# Side-chain changes in a nanobody against a bacterial protein

The target was a bacterial dinitrogenase iron-molybdenum cofactor biosynthesis domain-containing protein.

Target sequence: MKIAVATTDKITVNEHFGRTENFSIFVITSDGPVKVEEVGVEPLSTGNKNHPFDKERFQSIAEALKGCERVYVTKIGERPAAELKKIGIEPVVSQGEISSIGPEI

Starting nanobody, numbered sequentially along the chain: EVQLVESGGGVVQPGGSLRLSCVASRIPFSKTAMAWYRQTPGNQRDWLATIISDGTTYYADSVKGRFTVSRDNAKNTVYLQMNSLRPEDTALYYCRDSKDNYWGQGTLVTVSS

Predicted structure:
Amino acid sequence: MKIAVATTDKITVNEHFGRTENFSIFVITSDGPVKVEEVGVEPLSTGNKNHPFDKERFQSIAEALKGCERVYVTKIGERPAAELKKIGIEPVVSQGEISSIGPEI
Amino acid sequence: EVQLVESGGGVVQPGGSLRLSCVASRIPFSKTAMAWYRQTPGNQRDWLATIISDGTTYYADSVKGRFTVSRDNAKNTVYLQMNSLRPEDTALYYCRDSKDNYWGQGTLVTVSS
Repeated sequence: MKIAVATTDKITVNEHFGRTENFSIFVITSDGPVKVEEVGVEPLSTGNKNHPFDKERFQSIAEALKGCERVYVTKIGERPAAELKKIGIEPVVSQGEISSIGPEI
Repeated sequence: EVQLVESGGGVVQPGGSLRLSCVASRIPFSKTAMAWYRQTPGNQRDWLATIISDGTTYYADSVKGRFTVSRDNAKNTVYLQMNSLRPEDTALYYCRDSKDNYWGQGTLVTVSS
């Protein structure tokens, strides 16, 4: 099982889906989550609350997350969450340690 | 307290090889996944390779085929064999365990003609 995590400290889930510039990619193993990839993204949000949903930025993020079953973030908007679900990626809201992530939600 | 000590860095010409070592202490090493990262000035640390307790390995695309991670559980040591080195491999190289937030001090690799 492959998952993506929005993290800047590489220890906790600590970034908002729309603001993160990076995703760390893990595989869930018997040793726990194991880092297997790092992907950079342009943030979905520009900081302008009135900006419409940016389909091109979302598509770029979705390609970077290809093959992930879940994405762990501290927060995510309803539209991006719905779009992730359409492509088979479950958004999981968390603020916990990455090492605690297991095969079940 | 966990300690991670990297060694084996140095200056090498392009196309050359180096073998890095990382000795870990005060962790259950034989049951712990280990990883290698590198960092250039002004940039975040880049993940390179992971080896899990059963010997399974994962590599970043930038190093796949050139770098090999291995472990010796009797010596609590993880290795990075670096072949076909390029100038862009110049960096400070770190090891890390997969569960803790400890980093070693790093070992410098310089690839220069």

None of these binders was made or tested, and all structures and binding effects are predictions.

## The CDR1 and CDR2 loops

We began with Thr50Lys, in the binder's CDR2, and this variant was predicted to bind more weakly than the starting design. A short side chain bearing a hydroxyl became a long, positively charged one. Neither design could be placed reliably on the target, so there were no contacts to explain the difference, and the starting design remained the current lead.

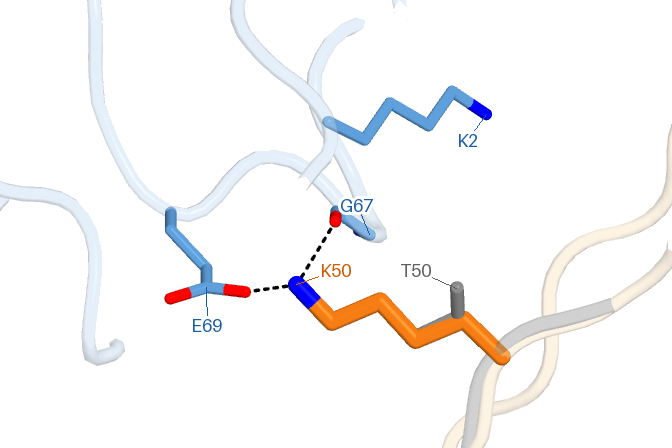
Thr50Lys, with the old binder laid onto the new pose, showing the old side chain in gray, the new one in orange, and target Lys2, Gly67 and Glu69 in blue. Dashes in these pictures mark polar contacts in a single prediction; a bond that most other predictions lack is treated as absent in the text.

With Ser30Arg, in CDR1, predicted binding stayed about the same. Arginine brought much more reach than serine, along with a positive charge, but the binder's position was uncertain with either residue. The change was not kept.

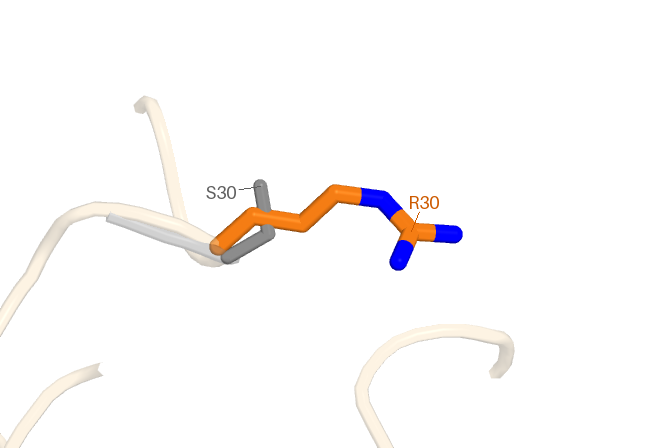
Ser30Arg, with the old binder laid onto the new pose and no target residue near enough to draw.

Back in CDR2, Ser53Thr was expected to give a weaker binder. Chemically this was a modest step, keeping the hydroxyl and adding a methyl group. Without a dependable model of either complex, the reason for the loss stayed open, and serine was retained.

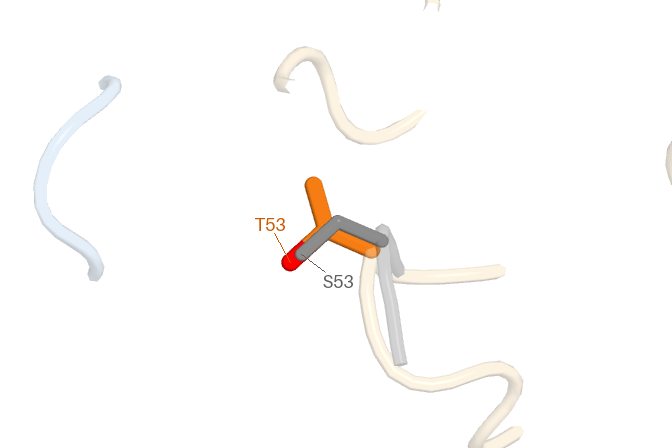
Ser53Thr, with the old binder superimposed on the new pose and no target residue within drawing range.

Ala33Met, in CDR1, was also predicted to bind more weakly than the current lead. It replaced a lone methyl group with a long, flexible, nonpolar chain. Neither version settled convincingly on the target, so we could not tell what that chain met, and alanine stayed.

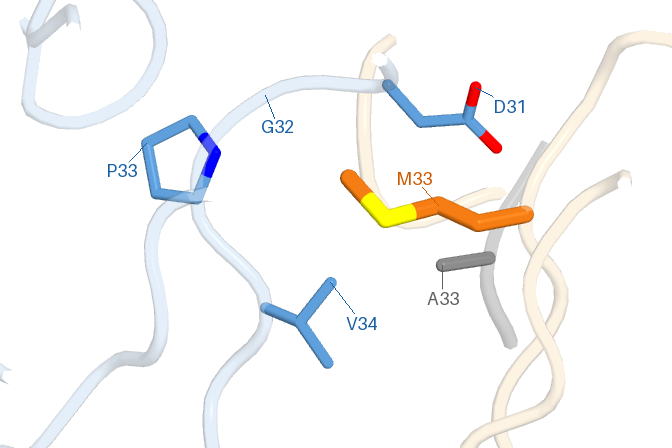
Ala33Met, shown with target Asp31, Gly32, Pro33 and Val34.

The Ile52Tyr variant, in CDR2, was expected to be a weaker binder. A branched aliphatic side chain gave way to a larger aromatic ring with a polar tip. Again there were no trustworthy contacts to compare, and the starting design remained the current lead.

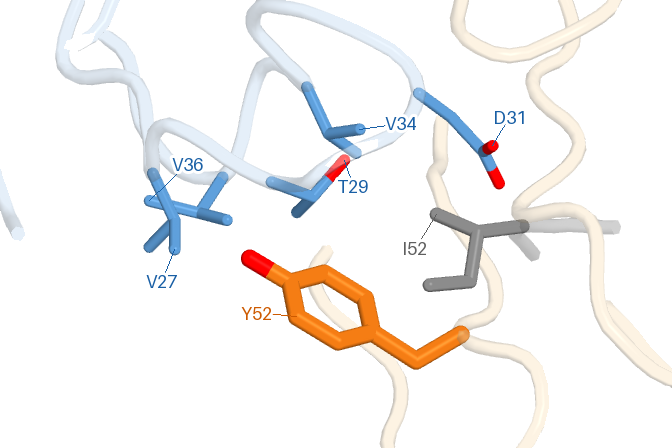
Ile52Tyr, shown with target Val27, Thr29, Asp31, Val34 and Val36.

Next came Lys31Pro, in CDR1, which was predicted to bind far more tightly. The binder now took up a well-defined position on the target, yet its new proline only grazed target Asp31, so direct contact hardly explained the gain. Proline restricts the backbone, and one reasonable inference was that it held CDR1 in a shape suited to this surface. This variant became the current lead.

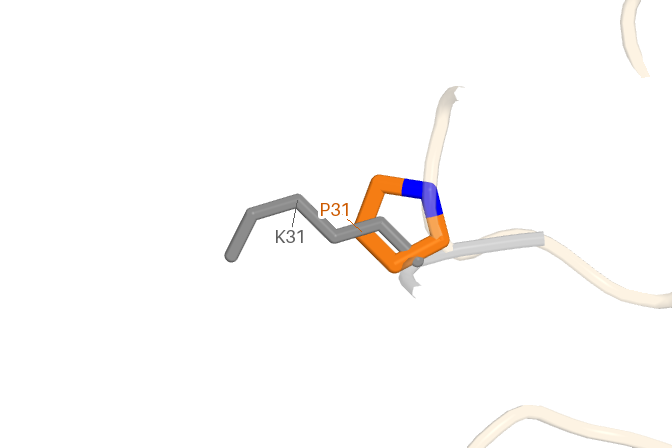
Lys31Pro in close-up, with no target residue near enough to draw.

## CDR3 and the target loops around Ile11 and Glu97

On that background, Asn101Leu in CDR3 was expected to make a much weaker binder. The binder's asparagine had rested against target Glu97 and hydrogen-bonded to it, whereas with leucine the complex could no longer be modelled reliably. Leucine is similar in size, but its side chain cannot donate a hydrogen bond, which probably made it a poor neighbour for a carboxylate. Asparagine was retained.

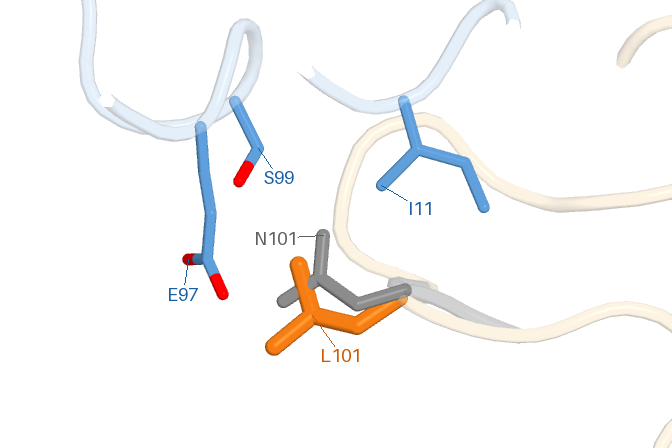
Asn101Leu, with the variant laid onto the earlier design's pose beside target Ile11, Glu97 and Ser99.

Arg96Leu, in the same loop, was predicted to bind far more tightly than the current lead. The arginine had made a hydrogen bond to the backbone of target Lys10. Leucine gave that up and packed against target Ile11, while the binder's framework residue Gln44 gained packing against target Lys10. A compact nonpolar side chain apparently suited the surface around that isoleucine better than a long, charged one. The current lead now carried Lys31Pro+Arg96Leu.

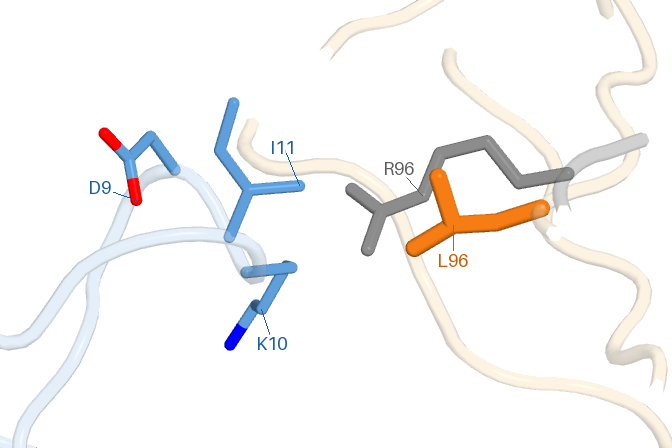
Arg96Leu, shown with target Asp9, Lys10 and Ile11.

For Asn101Lys, the prediction was weaker binding. The lysine still lay against target Glu97 and formed a salt bridge in place of asparagine's hydrogen bond, but binder Gln44 lost its packing on target Lys10. Pairing opposite charges does not guarantee a gain, because a long, charged side chain must give up both water and freedom of movement. Those costs, or the lost framework contact, may have outweighed the bridge, and the change was dropped.

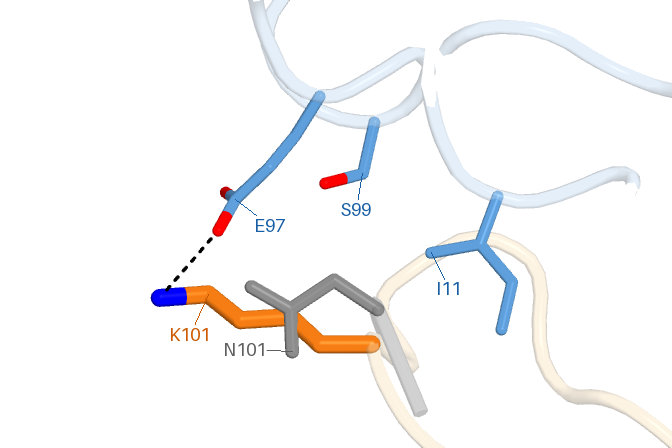
Asn101Lys, shown with target Ile11, Glu97 and Ser99.

## CDR2 and the target strand around Val34

Ile52Gly was predicted to bind far more weakly. The binder's isoleucine had packed against target Val34, while glycine, with no side chain, merely brushed target Asp31. The whole binder shifted: its Ala33, Tyr37 and Gln44 lost their packing on target Val34, Lys10 and Thr8, respectively. New contacts appeared, including binder Trp47 against target Val27 and a hydrogen bond from binder Asp54 to target Ser30, but they evidently did not compensate. Together with the earlier tyrosine result, this suggested a preference for a medium-sized aliphatic residue, and isoleucine stayed.

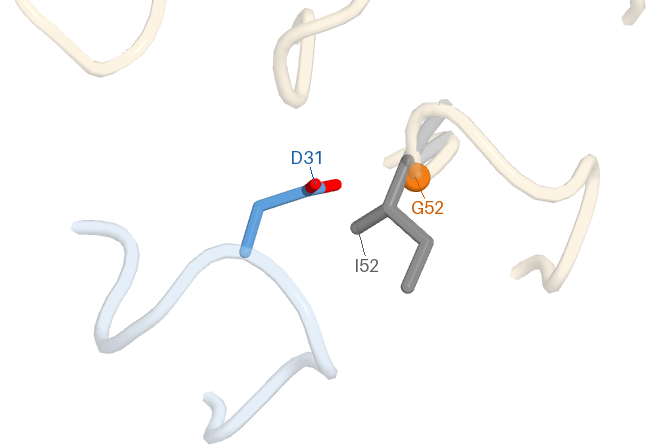
Ile52Gly, with the old binder laid onto the new pose and target Asp31 drawn.

Tyr58Trp left predicted binding essentially unchanged. The binder's tyrosine had lain against target Val36, and the larger tryptophan reached target Val34 as well. Either aromatic ring seemed able to cover this nonpolar stretch, with no clear benefit from the extra reach. The current lead kept its tyrosine.

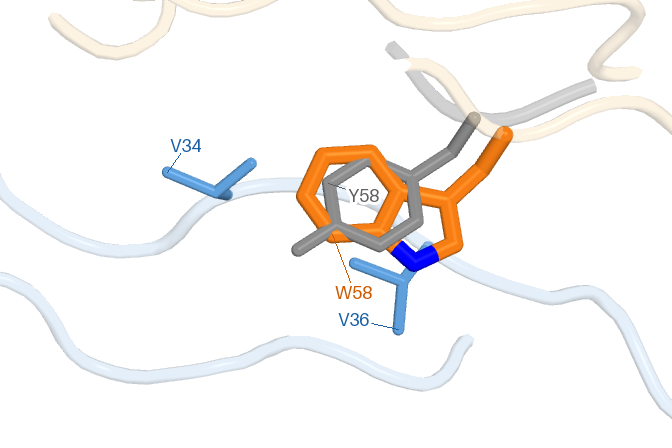
Tyr58Trp, shown with target Val34 and Val36.

## CDR3 and CDR1, from target Ile11 to Asp31

Returning to CDR3, Leu96Phe was expected to give a weaker binder. Phenylalanine packed against target Ile11 as leucine had, but the contacts around it changed. Binder Asn101 moved its packing from target Glu97 to Ile11, binder Gln44 stopped packing against target Lys10, and binder Ser98 lost its hydrogen bond to the backbone of target Asp31. Since leucine had also outperformed arginine, the likely preference here was for a side chain both nonpolar and moderate in size. Leucine was kept.

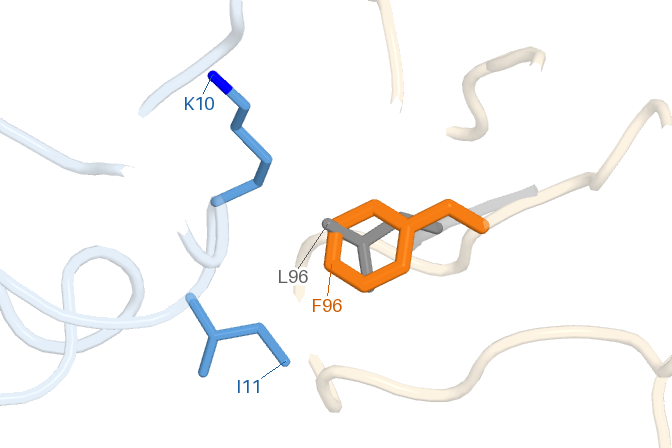
Leu96Phe, shown with target Lys10 and Ile11.

In CDR1, the Pro31Ile variant was predicted to bind far more weakly. Proline had made only a glancing contact with target Asp31, yet replacing it left the binder without a reliable placement. Charged lysine and nonpolar isoleucine had now behaved alike in this respect, which supported the idea that proline acted through backbone shape. It stayed in the current lead.

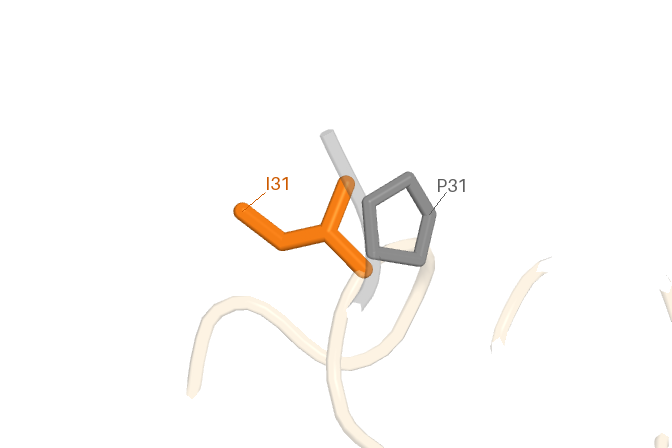
Pro31Ile in close-up, with no target residue within drawing range.

Ser98Pro, in CDR3, was expected to be a much weaker binder. The serine's hydrogen bond to the backbone of target Asp31 gave way to proline packing on target Val34, and the binder moved. Its Thr32 gained hydrogen bonds to target Thr29 and Asp31. Meanwhile, binder Tyr37 lost its packing on target Lys10, and binder Gln44 lost both its packing on target Thr8 and its hydrogen bond to target Lys10. Here proline's rigidity may have imposed a loop shape that pulled the framework out of position. The change was discarded.

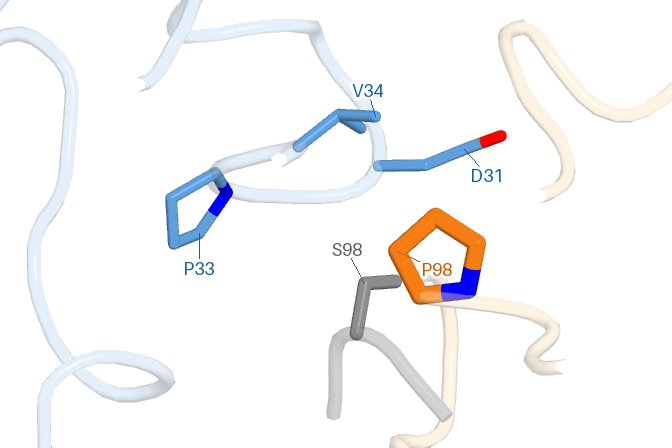
Ser98Pro, shown with target Asp31, Pro33 and Val34.

With Asn101Arg, the binder was predicted to bind far more weakly than the current lead. Like lysine, arginine packed against target Glu97 and formed a salt bridge with it, and once more the packing between binder Gln44 and target Lys10 disappeared. Leucine, lysine and arginine had all fallen short, so this position seemed to favor a short, neutral side chain capable of hydrogen bonding. Asparagine remained.

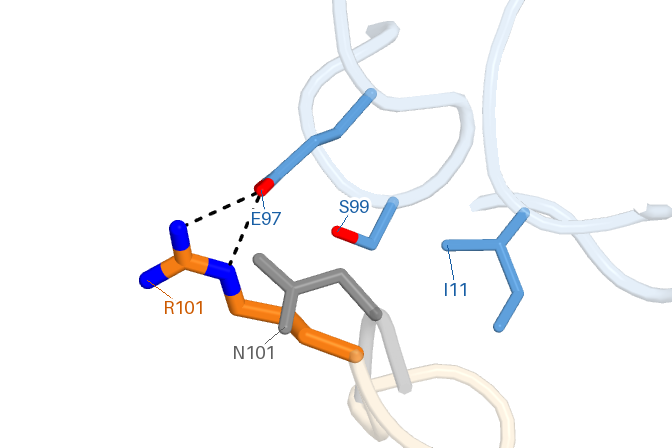
Asn101Arg, shown with target Ile11, Glu97 and Ser99.

Nearby in CDR3, Lys99His was expected to produce a much weaker binder. The lysine had only skimmed target Asp31 and Ser99, whereas histidine packed against that aspartate and hydrogen-bonded to its backbone. Against those gains, binder Gln44 again lost its packing on target Lys10. That loss may have contributed, but the contacts did not explain the size of the drop. Lysine was retained.

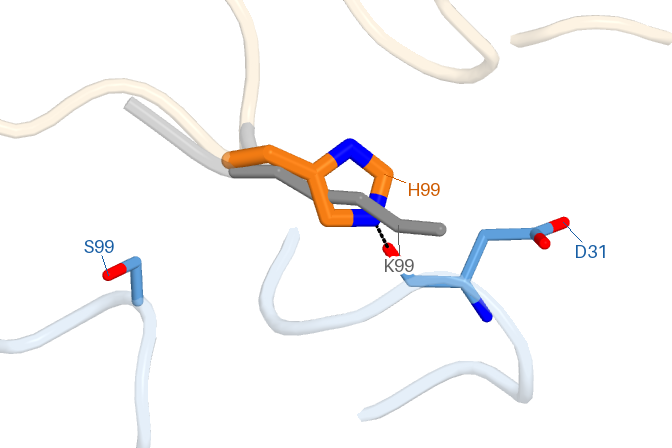
Lys99His, shown with target Asp31 and Ser99.

Ala33Ile, in CDR1, was predicted to bind more tightly. The alanine had packed against target Val34 and used its backbone to hydrogen-bond to target Asp31. Isoleucine lacked that bond but lay across target Asp31, Gly32 and Val34. Elsewhere, binder Tyr58 reached target Val34, and binder Asn101 moved its packing from target Glu97 to Ile11. Binder Ser98 and Trp103 lost their hydrogen bonds to the backbones of target Asp31 and Asp9, respectively.

The broader packing plausibly outweighed the lost bonds, and the change was kept. Bulk alone was a doubtful explanation, since methionine had fared worse than alanine here. Isoleucine's branched shape may have mattered, although methionine had been tried only in the starting design, so the two were not directly comparable.

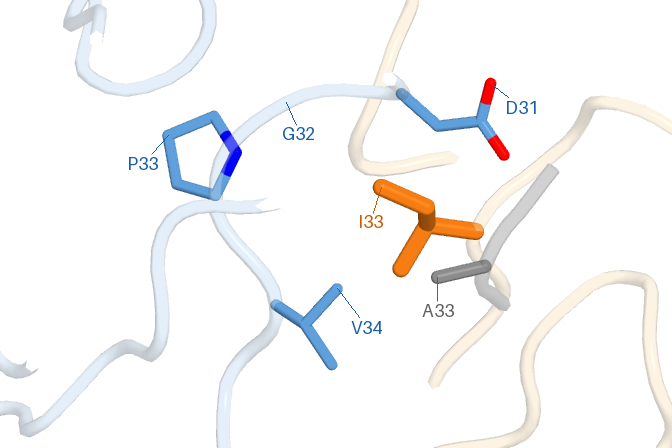
Ala33Ile, shown with target Asp31, Gly32, Pro33 and Val34.

## The interface as a whole

The best design overall carried Lys31Pro+Ala33Ile+Arg96Leu. It was predicted to bind far more tightly than the starting nanobody, and its interface was modelled with confidence.

Final sequence: EVQLVESGGGVVQPGGSLRLSCVASRIPFSPTIMAWYRQTPGNQRDWLATIISDGTTYYADSVKGRFTVSRDNAKNTVYLQMNSLRPEDTALYYCLDSKDNYWGQGTLVTVSS

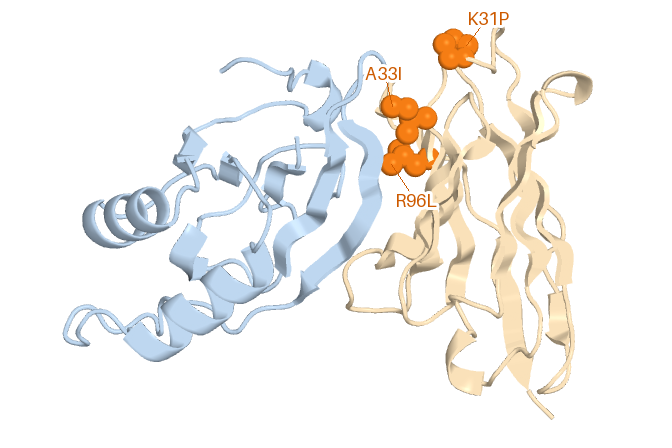
The whole final complex, with the target in pale blue, the binder in pale orange, and the side chains from Lys31Pro+Ala33Ile+Arg96Leu as orange spheres.

So what did this target want from a binder? Along the target strand from Val34 to Glu37, the predictions favored nonpolar cover. Binder Ile33 and Ile52 supplied branched aliphatic side chains against target Val34, and binder Tyr58 spanned target Val34 and Val36, with tryptophan an acceptable alternative. Binder Trp47 lay along target Lys35 to Glu37, while binder Thr50 hydrogen-bonded to the backbone of that lysine.

At the target's loops, the predictions favored leucine at binder position 96, against target Ile11, and asparagine at binder position 101, hydrogen-bonded to target Glu97 and Ser99. The binder's aromatic Tyr37 and Trp103 and its polar Gln44 all met target Lys10, though these framework residues were never varied. Proline was strongly favored at binder position 31, probably for loop shape.

In the binder, the predictions argued against glycine at 52, proline at 98, histidine at 99, arginine or phenylalanine at 96, and leucine or a long, positive side chain at 101. They also cautioned against trading away the framework's hold on target Lys10: every variant that lost a contact there was expected to be a weaker binder, even when it gained a salt bridge or hydrogen bond elsewhere.